Student: The target is a STAS/SEC14 domain-containing protein from Paracoccaceae. Its site combines helices, strands and nearby loops, and the design is an 86-residue minibinder.

Target sequence: MPASFTILPERGLVYVHYSGFVTIGDTRDAIADYLRHPASRPGQMQLVDLSDVTGFEDDIVELIKLQAGKADLFRPADGIQTLLVYYAPHDEGFAMAKLILRSWQGVTSVMATIQRHEAEALDILGQPERRMHDLLSAAG

Starting binder: MDKKAIARKTEQYINIAENYRVDALDVVWALESLAEQAGFDLENGKMQDTIRKLEKFHAQGGGYDVPYELRQEAAEVLKLILAKLN

Computed backbone of the complex, before any changes:
Amino acid sequence: MPASFTILPERGLVYVHYSGFVTIGDTRDAIADYLRHPASRPGQMQLVDLSDVTGFEDDIVELIKLQAGKADLFRPADGIQTLLVYYAPHDEGFAMAKLILRSWQGVTSVMATIQRHEAEALDILGQPERRMHDLLSAAG
Amino acid sequence: MDKKAIARKTEQYINIAENYRVDALDVVWALESLAEQAGFDLENGKMQDTIRKLEKFHAQGGGYDVPYELRQEAAEVLKLILAKLN
Repeated sequence: MPASFTILPERGLVYVHYSGFVTIGDTRDAIADYLRHPASRPGQMQLVDLSDVTGFEDDIVELIKLQAGKADLFRPADGIQTLLVYYAPHDEGFAMAKLILRSWQGVTSVMATIQRHEAEALDILGQPERRMHDLLSAAG
Repeated sequence: MDKKAIARKTEQYINIAENYRVDALDVVWALESLAEQAGFDLENGKMQDTIRKLEKFHAQGGGYDVPYELRQEAAEVLKLILAKLN
């Protein structure tokens, strides 16, 4: 279970959780599952929790291909922009987040940033909660 | 190519740089990427000076804790990039 997600439709937000060693295949599978989910919508913000990541497949070429395919599925449209916040308090998750950020460079429909502090990650996404536990409990 | 989308992305990064802790190399990437997409002069002296300071901070072992003043310098360059898009 290296990748999972919870859609919070009333918040326009997806909580994505990675754990352990994360492969490109894990990421691809999670994207496919999200796209099939009936509550998925273009422009939903993403909070990507990397706090439990212990390692990852370091393949920038495959990541660039993956992100290009994802951007194709969510083709840029005026007024729709996806904000992604990568929560990476630890070094391995932070290294993974930096690789992912490189893979988004040049994609105009995505704004991505890395945050190492939980309350700041939530605040950037416009959420009033200071902890993800509270965010997820309030939704559900 | 989509000036409205690039302007929105630039505005979001201005807010991030002004108000949140950021990684030095992420800021360098944002400056270069947004400048290129906006058609902003990549040889702009203020932009290059800010990039040098960020790279120096990183090289000295810094990273995520870019000083407030340097974050504000980066935000000022982003505002120049934004003005190019208007």

How should I read the comparisons?

Tutor: Every structure and outcome here is computed, not measured. Each round makes substitutions in the template, the best binder so far, and compares the variant with it.

Student: The first round pairs A5L with Y13L in the binder's first helix. Ala5 grazes target Gln81 and Thr108, and Tyr13 rests on target Met111. What consequence does the pair have?

Tutor: Predicted binding becomes weaker. The variant has no reliable placement on the target, and neither substitution can be blamed separately.

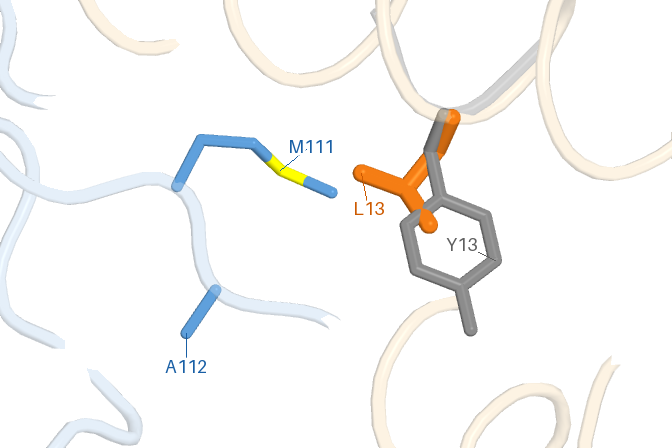
Y13L near target Met111 and Ala112, overlaid on the template's pose, with the old side chain gray, the new one orange and target residues blue. Only one of the repeated predictions is pictured each time, with dashes for its possible hydrogen bonds; the text follows the consensus of the predictions, so the two can differ.

Student: Does Y13F alone, at that same contact with target Met111, make the binder bind better?

Tutor: No, it is predicted to bind worse, and its placement is uncertain. Phenylalanine keeps the ring but lacks the hydroxyl, which suggests that a polar tip is useful here.

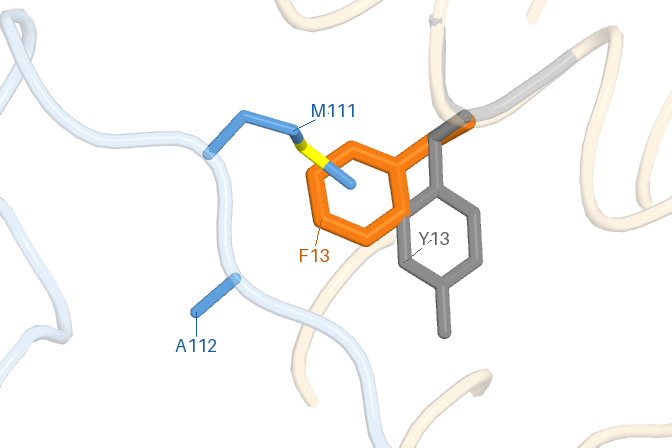
Y13F, overlaid on the template's pose, beside target Met111 and Ala112.

Student: Binder Ile16, also in the first helix, lies against target Thr113. Can you tell me whether I16S damages the interface?

Tutor: Yes, predicted binding suffers. No dependable arrangement emerges, but small, polar serine probably leaves unfilled the space that isoleucine occupies.

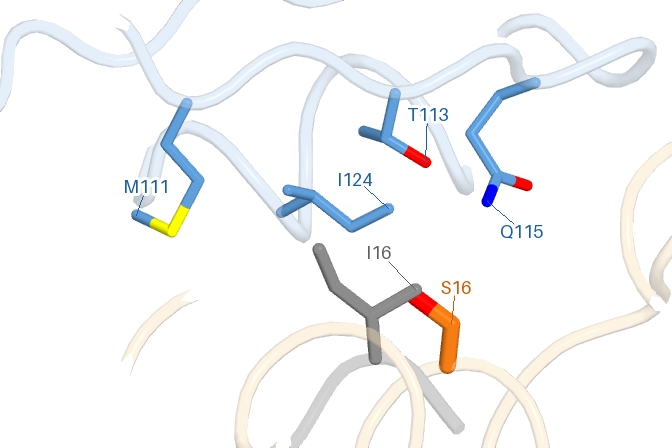
I16S among target Met111, Thr113, Gln115 and Ile124.

Student: Tyr20, in a binder loop, lies against target Glu120, Asp123 and Ile124 and hydrogen-bonds to Asp123. How would you categorise Y20H?

Tutor: Affinity-reducing, by prediction. The new contacts are uncertain; the shorter histidine may be unable to cover this target helix and still reach Asp123.

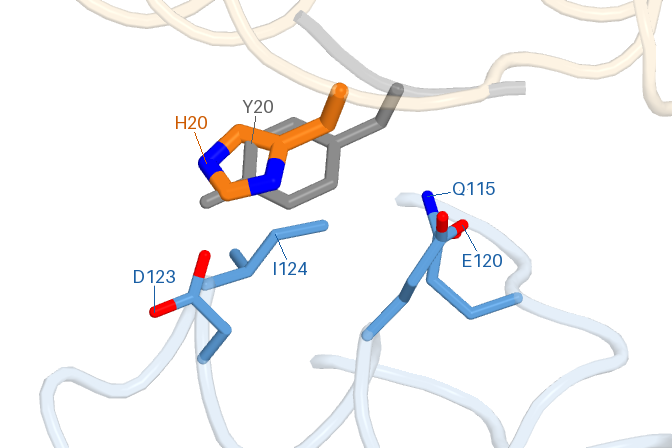
Y20H with target Gln115, Glu120, Asp123 and Ile124.

Student: Back at binder Ile16, against target Thr113, which direction does binding move with I16T?

Tutor: Downward in the prediction, with no convincing bound arrangement. Threonine branches like isoleucine but is smaller and polar, so branching alone seems insufficient.

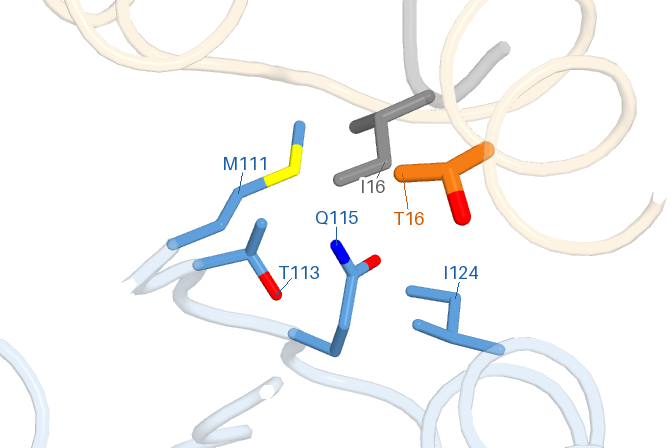
I16T surrounded by target Met111, Thr113, Gln115 and Ile124.

Student: Gln12 in the binder's first helix leans on target Met111. What does Q12K do to binding?

Tutor: Predicted binding is essentially unchanged, so the starting design remains the template. Lys12 only brushes target Leu83, Met111 and Ile124, a hydrophobic patch that probably offers a charge little. The binder shifts and picks up contacts elsewhere, without net benefit.

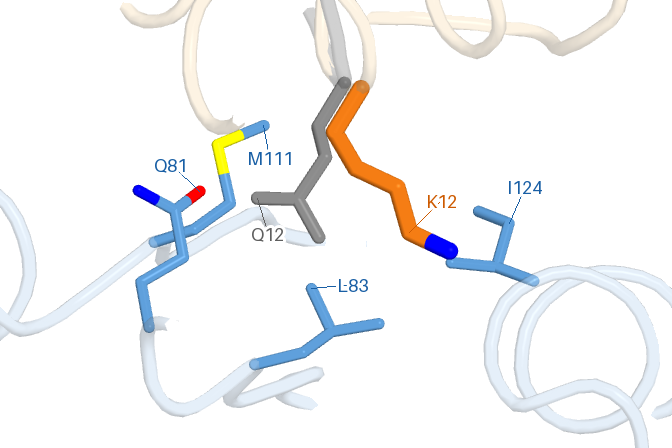
Q12K near target Gln81, Leu83, Met111 and Ile124.

Student: Gly62, in a binder loop, has no lasting contact with the target. Does G62D improve binding?

Tutor: Yes, predicted binding goes up, and this becomes the template. Asp62 meets target Phe94, forms a salt bridge with Arg116 and hydrogen-bonds through its backbone to Lys98. The binder also shifts, bringing its Lys9 to target Gln81 and its Asp26 to target Thr113. Either the loop contacts or the new seating could account for the gain.

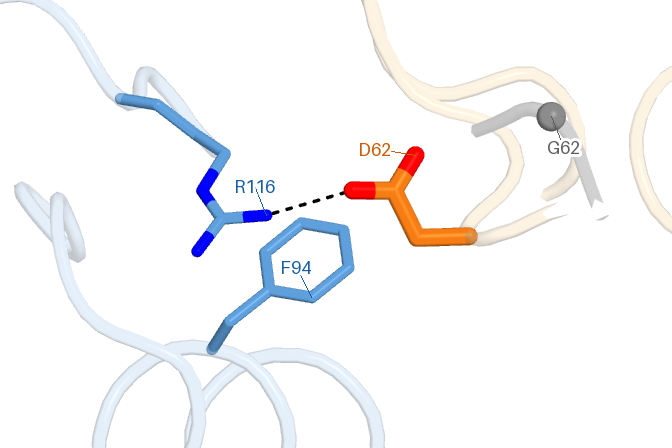
G62D beside target Phe94 and Arg116, with the earlier binder overlaid on the new pose.

Student: Binder Ile16 now rests on target Met111 and Ile124. Does I16L harm the interface?

Tutor: Yes, predicted binding suffers badly. Leu16 keeps target Ile124, but the binder moves: its Arg21 loses backbone hydrogen bonds to target Gln115 and Glu120, and its Gln37 leaves target Thr108. Leucine is similarly hydrophobic, so its different branching is the likely problem.

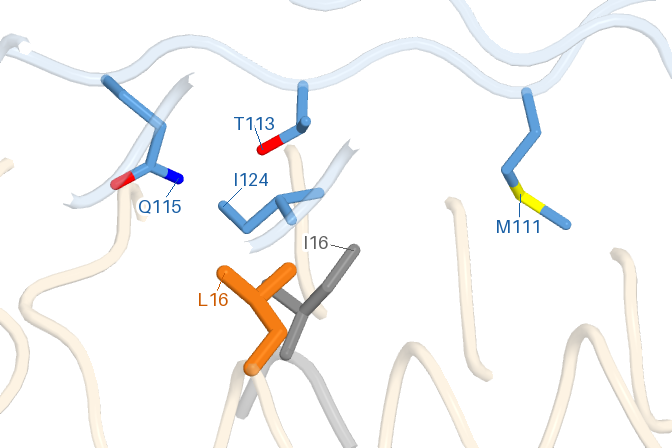
I16L with target Met111, Thr113, Gln115 and Ile124.

Student: Binder Gln12 and Tyr13 both touch target Met111. How would you classify Q12F together with Y13R?

Tutor: Strongly affinity-enhancing in the prediction, and both enter the template. Phe12 spreads over target Leu83, Met111, Ala112, Thr113 and Ile124, while Arg13 hydrogen-bonds to the backbone of target Ala112. Elsewhere, binder Ser33 reaches target Gln105 and some other contacts lapse. A ring on a hydrophobic patch and a donor beside a strand are both plausible gains, but this round cannot divide the credit.

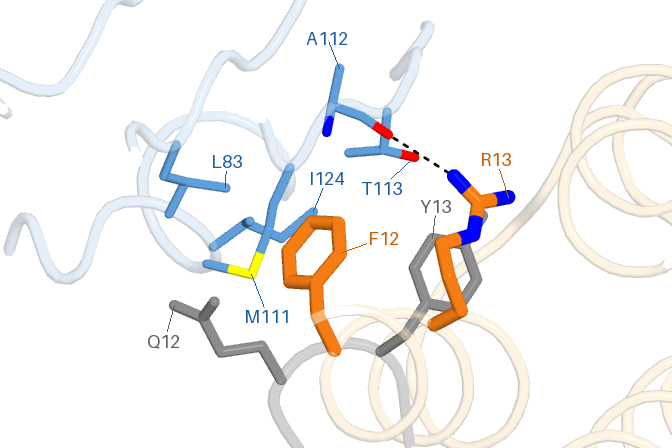
Q12F and Y13R with target Leu83, Met111, Ala112, Thr113 and Ile124.

Student: Asp26, in the binder's second helix, only skims target Leu101, Thr113 and Ile114. Which way does binding go with D26Y?

Tutor: Sharply downward, by prediction, and the binder finds no reliable seat. Light contact need not mean spare room, and tyrosine may be too bulky here.

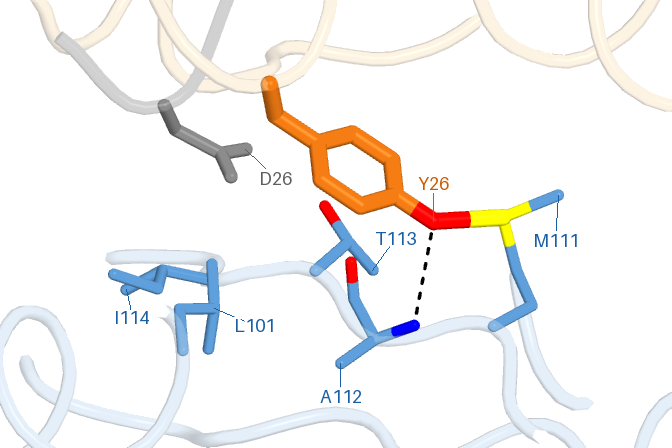
D26Y near target Leu101, Met111, Ala112, Thr113 and Ile114.

Student: Binder Phe12 covers the patch around target Leu83, Met111 and Ile124. What follows from F12D?

Tutor: Predicted binding becomes much weaker, with no trustworthy placement. Aspartate presumably gives up the ring's coverage and puts a charge where shedding water is costly.

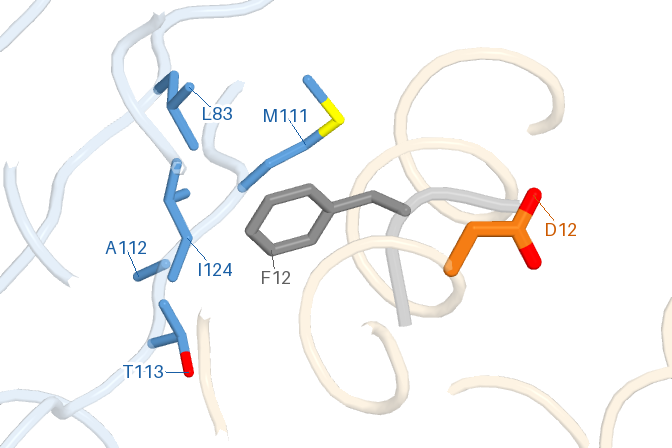
F12D, overlaid on the template's pose, with target Leu83, Met111, Ala112, Thr113 and Ile124.

Student: Binder Arg13 hydrogen-bonds to the backbone of target Ala112. Does R13K bind better?

Tutor: Yes, computed binding goes up, and Lys13 joins the template. It keeps that bond, while binder Lys9 gains a hydrogen bond to the backbone of target Gln105, binder Arg21 bonds through its backbone to target Glu120, and binder Asp23 settles against target Lys98. The slimmer lysine may let its neighbours fit more closely.

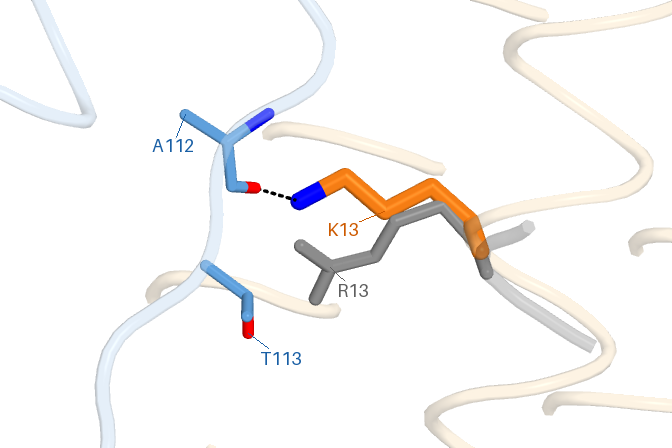
R13K beside target Ala112 and Thr113.

Student: Binder Ile16 touches target Ile124, and Leu25 in the binder's second helix touches target Lys98. Would I16V with L25R damage the interface?

Tutor: No, binding is expected to hold, and the template stays. Val16 just grazes target Thr113 and Gln115, Arg25 has no persistent partner, and binder Phe12 picks up target Ile124. Valine may be tolerated because it keeps both isoleucine's branching and its nonpolar character, though the pairing obscures individual effects.

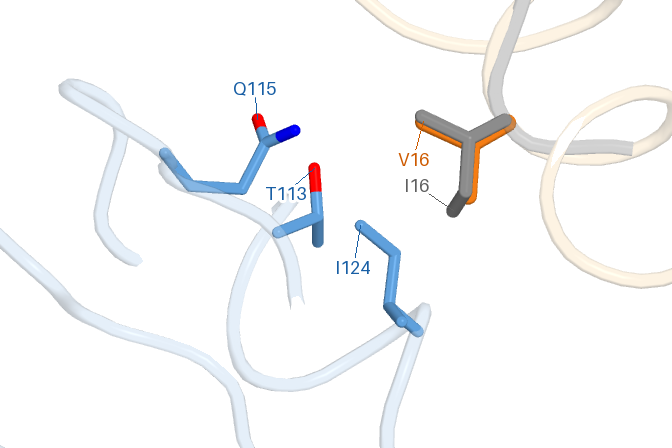
I16V near target Thr113, Gln115 and Ile124.

Student: Gln37, in the binder's second helix, lightly contacts target Gln105 and Thr108. Which category fits Q37E?

Tutor: Affinity-neutral, as modelled, so it is not kept. Glu37 merely brushes target Gly106 and Thr108, probably too peripheral for its charge to matter.

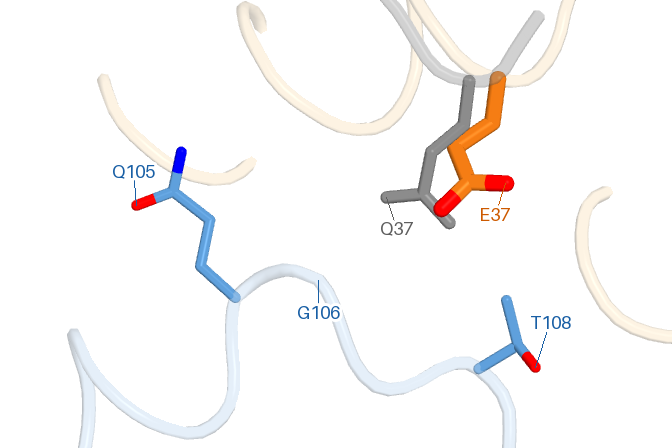
Q37E with target Gln105, Gly106 and Thr108.

Student: Binder Asp62 forms a salt bridge with target Arg116. Where does binding move with D62L?

Tutor: Nowhere much; the prediction stays flat and Asp62 remains. Leu62 loses the bridge but makes a backbone hydrogen bond to target Lys98, and hydrogen bonds appear elsewhere to target Thr113 and Gln105. The charge therefore seems dispensable. Perhaps either residue shapes the loop better than flexible glycine.

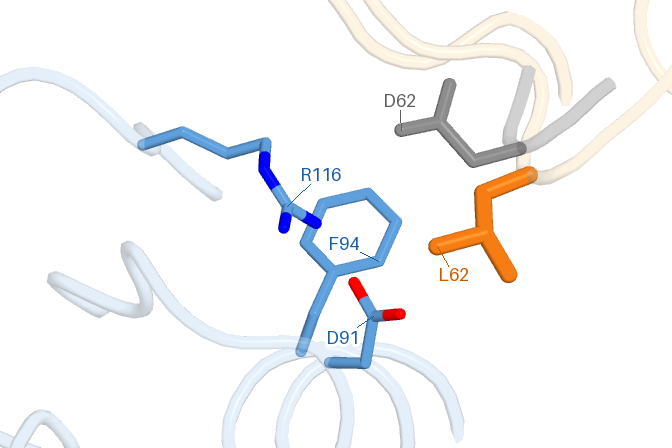
D62L near target Asp91, Phe94 and Arg116.

Student: Asp23, in a binder loop, sits against target Phe94 and Lys98, forming a salt bridge with the latter. What effect does D23W have?

Tutor: Modelled binding becomes far weaker, and no credible complex emerges. Tryptophan removes the charge pairing and adds considerable bulk; either could be responsible.

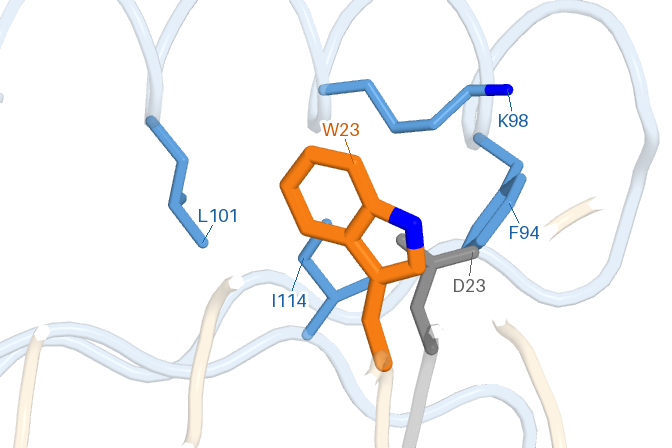
D23W among target Phe94, Lys98, Leu101 and Ile114.

Student: Binder Phe12 lies on target Leu83, Met111, Ala112 and Thr113. Does F12Y help?

Tutor: No, predicted binding stays about the same, and Phe12 is retained. Tyr12 still covers target Leu83, Met111 and Thr113, suggesting that the ring does the work and the hydroxyl adds little.

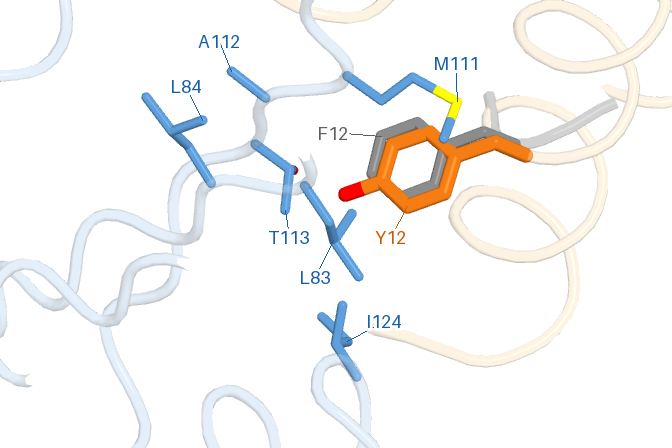
F12Y with target Leu83, Leu84, Met111, Ala112, Thr113 and Ile124.

Student: Tyr64, in a binder loop, contacts target Phe94, Gln115 and Arg116, hydrogen-bonding to Gln115 and the Arg116 backbone. Does Y64S hurt the interface?

Tutor: No, binding is predicted to hold, though the template keeps Tyr64. Ser64 hydrogen-bonds to target Arg116. Binder Asp26 and Trp29 gain contacts with target Thr113 and Leu101 respectively, which may offset the missing ring and losses at target Lys98 and Gln105.

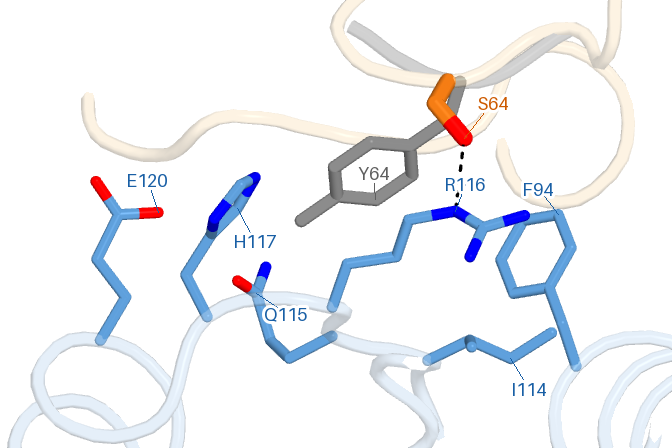
Y64S beside target Phe94, Gln115, Arg116 and His117.

Student: Binder Tyr20 still lies along target Glu120, Asp123 and Ile124, with its hydrogen bond to Asp123. How does Y20Q classify?

Tutor: As affinity-reducing in the prediction. Gln20 keeps the bond to target Asp123 and touches Ile124, but no longer lies against Glu120 or Asp123. Binder Arg8, Arg21 and Leu25 also lose contacts. Taken with Y20H, this suggests that hydrogen bonding cannot replace tyrosine's broad ring.

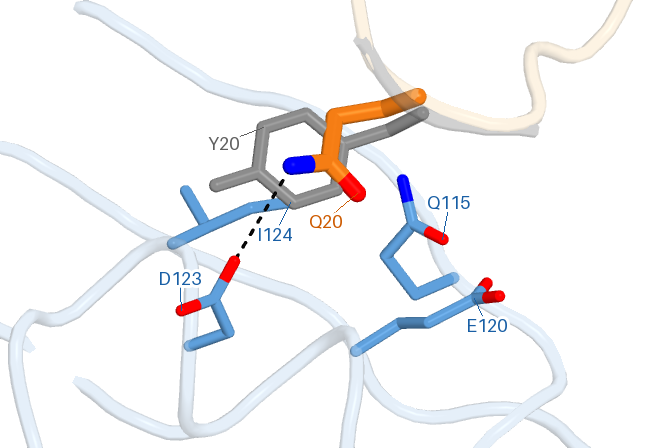
Y20Q near target Gln115, Glu120, Asp123 and Ile124.

Student: Which design is best overall?

Tutor: The one carrying Q12F, Y13K and G62D. It is predicted to bind far better than the start, with a confidently modelled interface.

Final binder: MDKKAIARKTEFKINIAENYRVDALDVVWALESLAEQAGFDLENGKMQDTIRKLEKFHAQGDGYDVPYELRQEAAEVLKLILAKLN

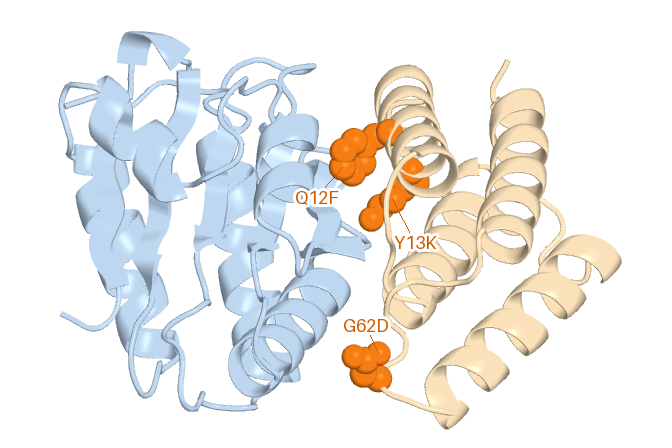
The whole final complex, with the target pale blue, the binder pale orange and the side chains that differ from the start as orange spheres.

Student: So what does this target want from a binder?

Tutor: The predictions favor a first helix with an aromatic residue at 12, phenylalanine or tyrosine, over target Leu83 and Met111. At binder position 13 they favor a long hydrogen-bond donor for the backbone of target Ala112, lysine ahead of arginine. Position 16 suits a nonpolar side chain branched near the backbone: isoleucine, or possibly valine. Position 20 favors tyrosine against the target helix bearing Asp123.

Around these, binder Lys9 bonds to the target backbone, binder Arg21 pairs with target Glu120, and binder Trp29 rests near target Arg102, although none is varied here. Aspartate is worth keeping at binder positions 23 and 26, and either aspartate or leucine serves at 62. Positions 25, 37 and 64 appear more forgiving.

The predictions argue against aspartate at binder position 12, phenylalanine at 13, leucine or small polar residues at 16, histidine or glutamine at 20, and bulky aromatics at 23 or 26.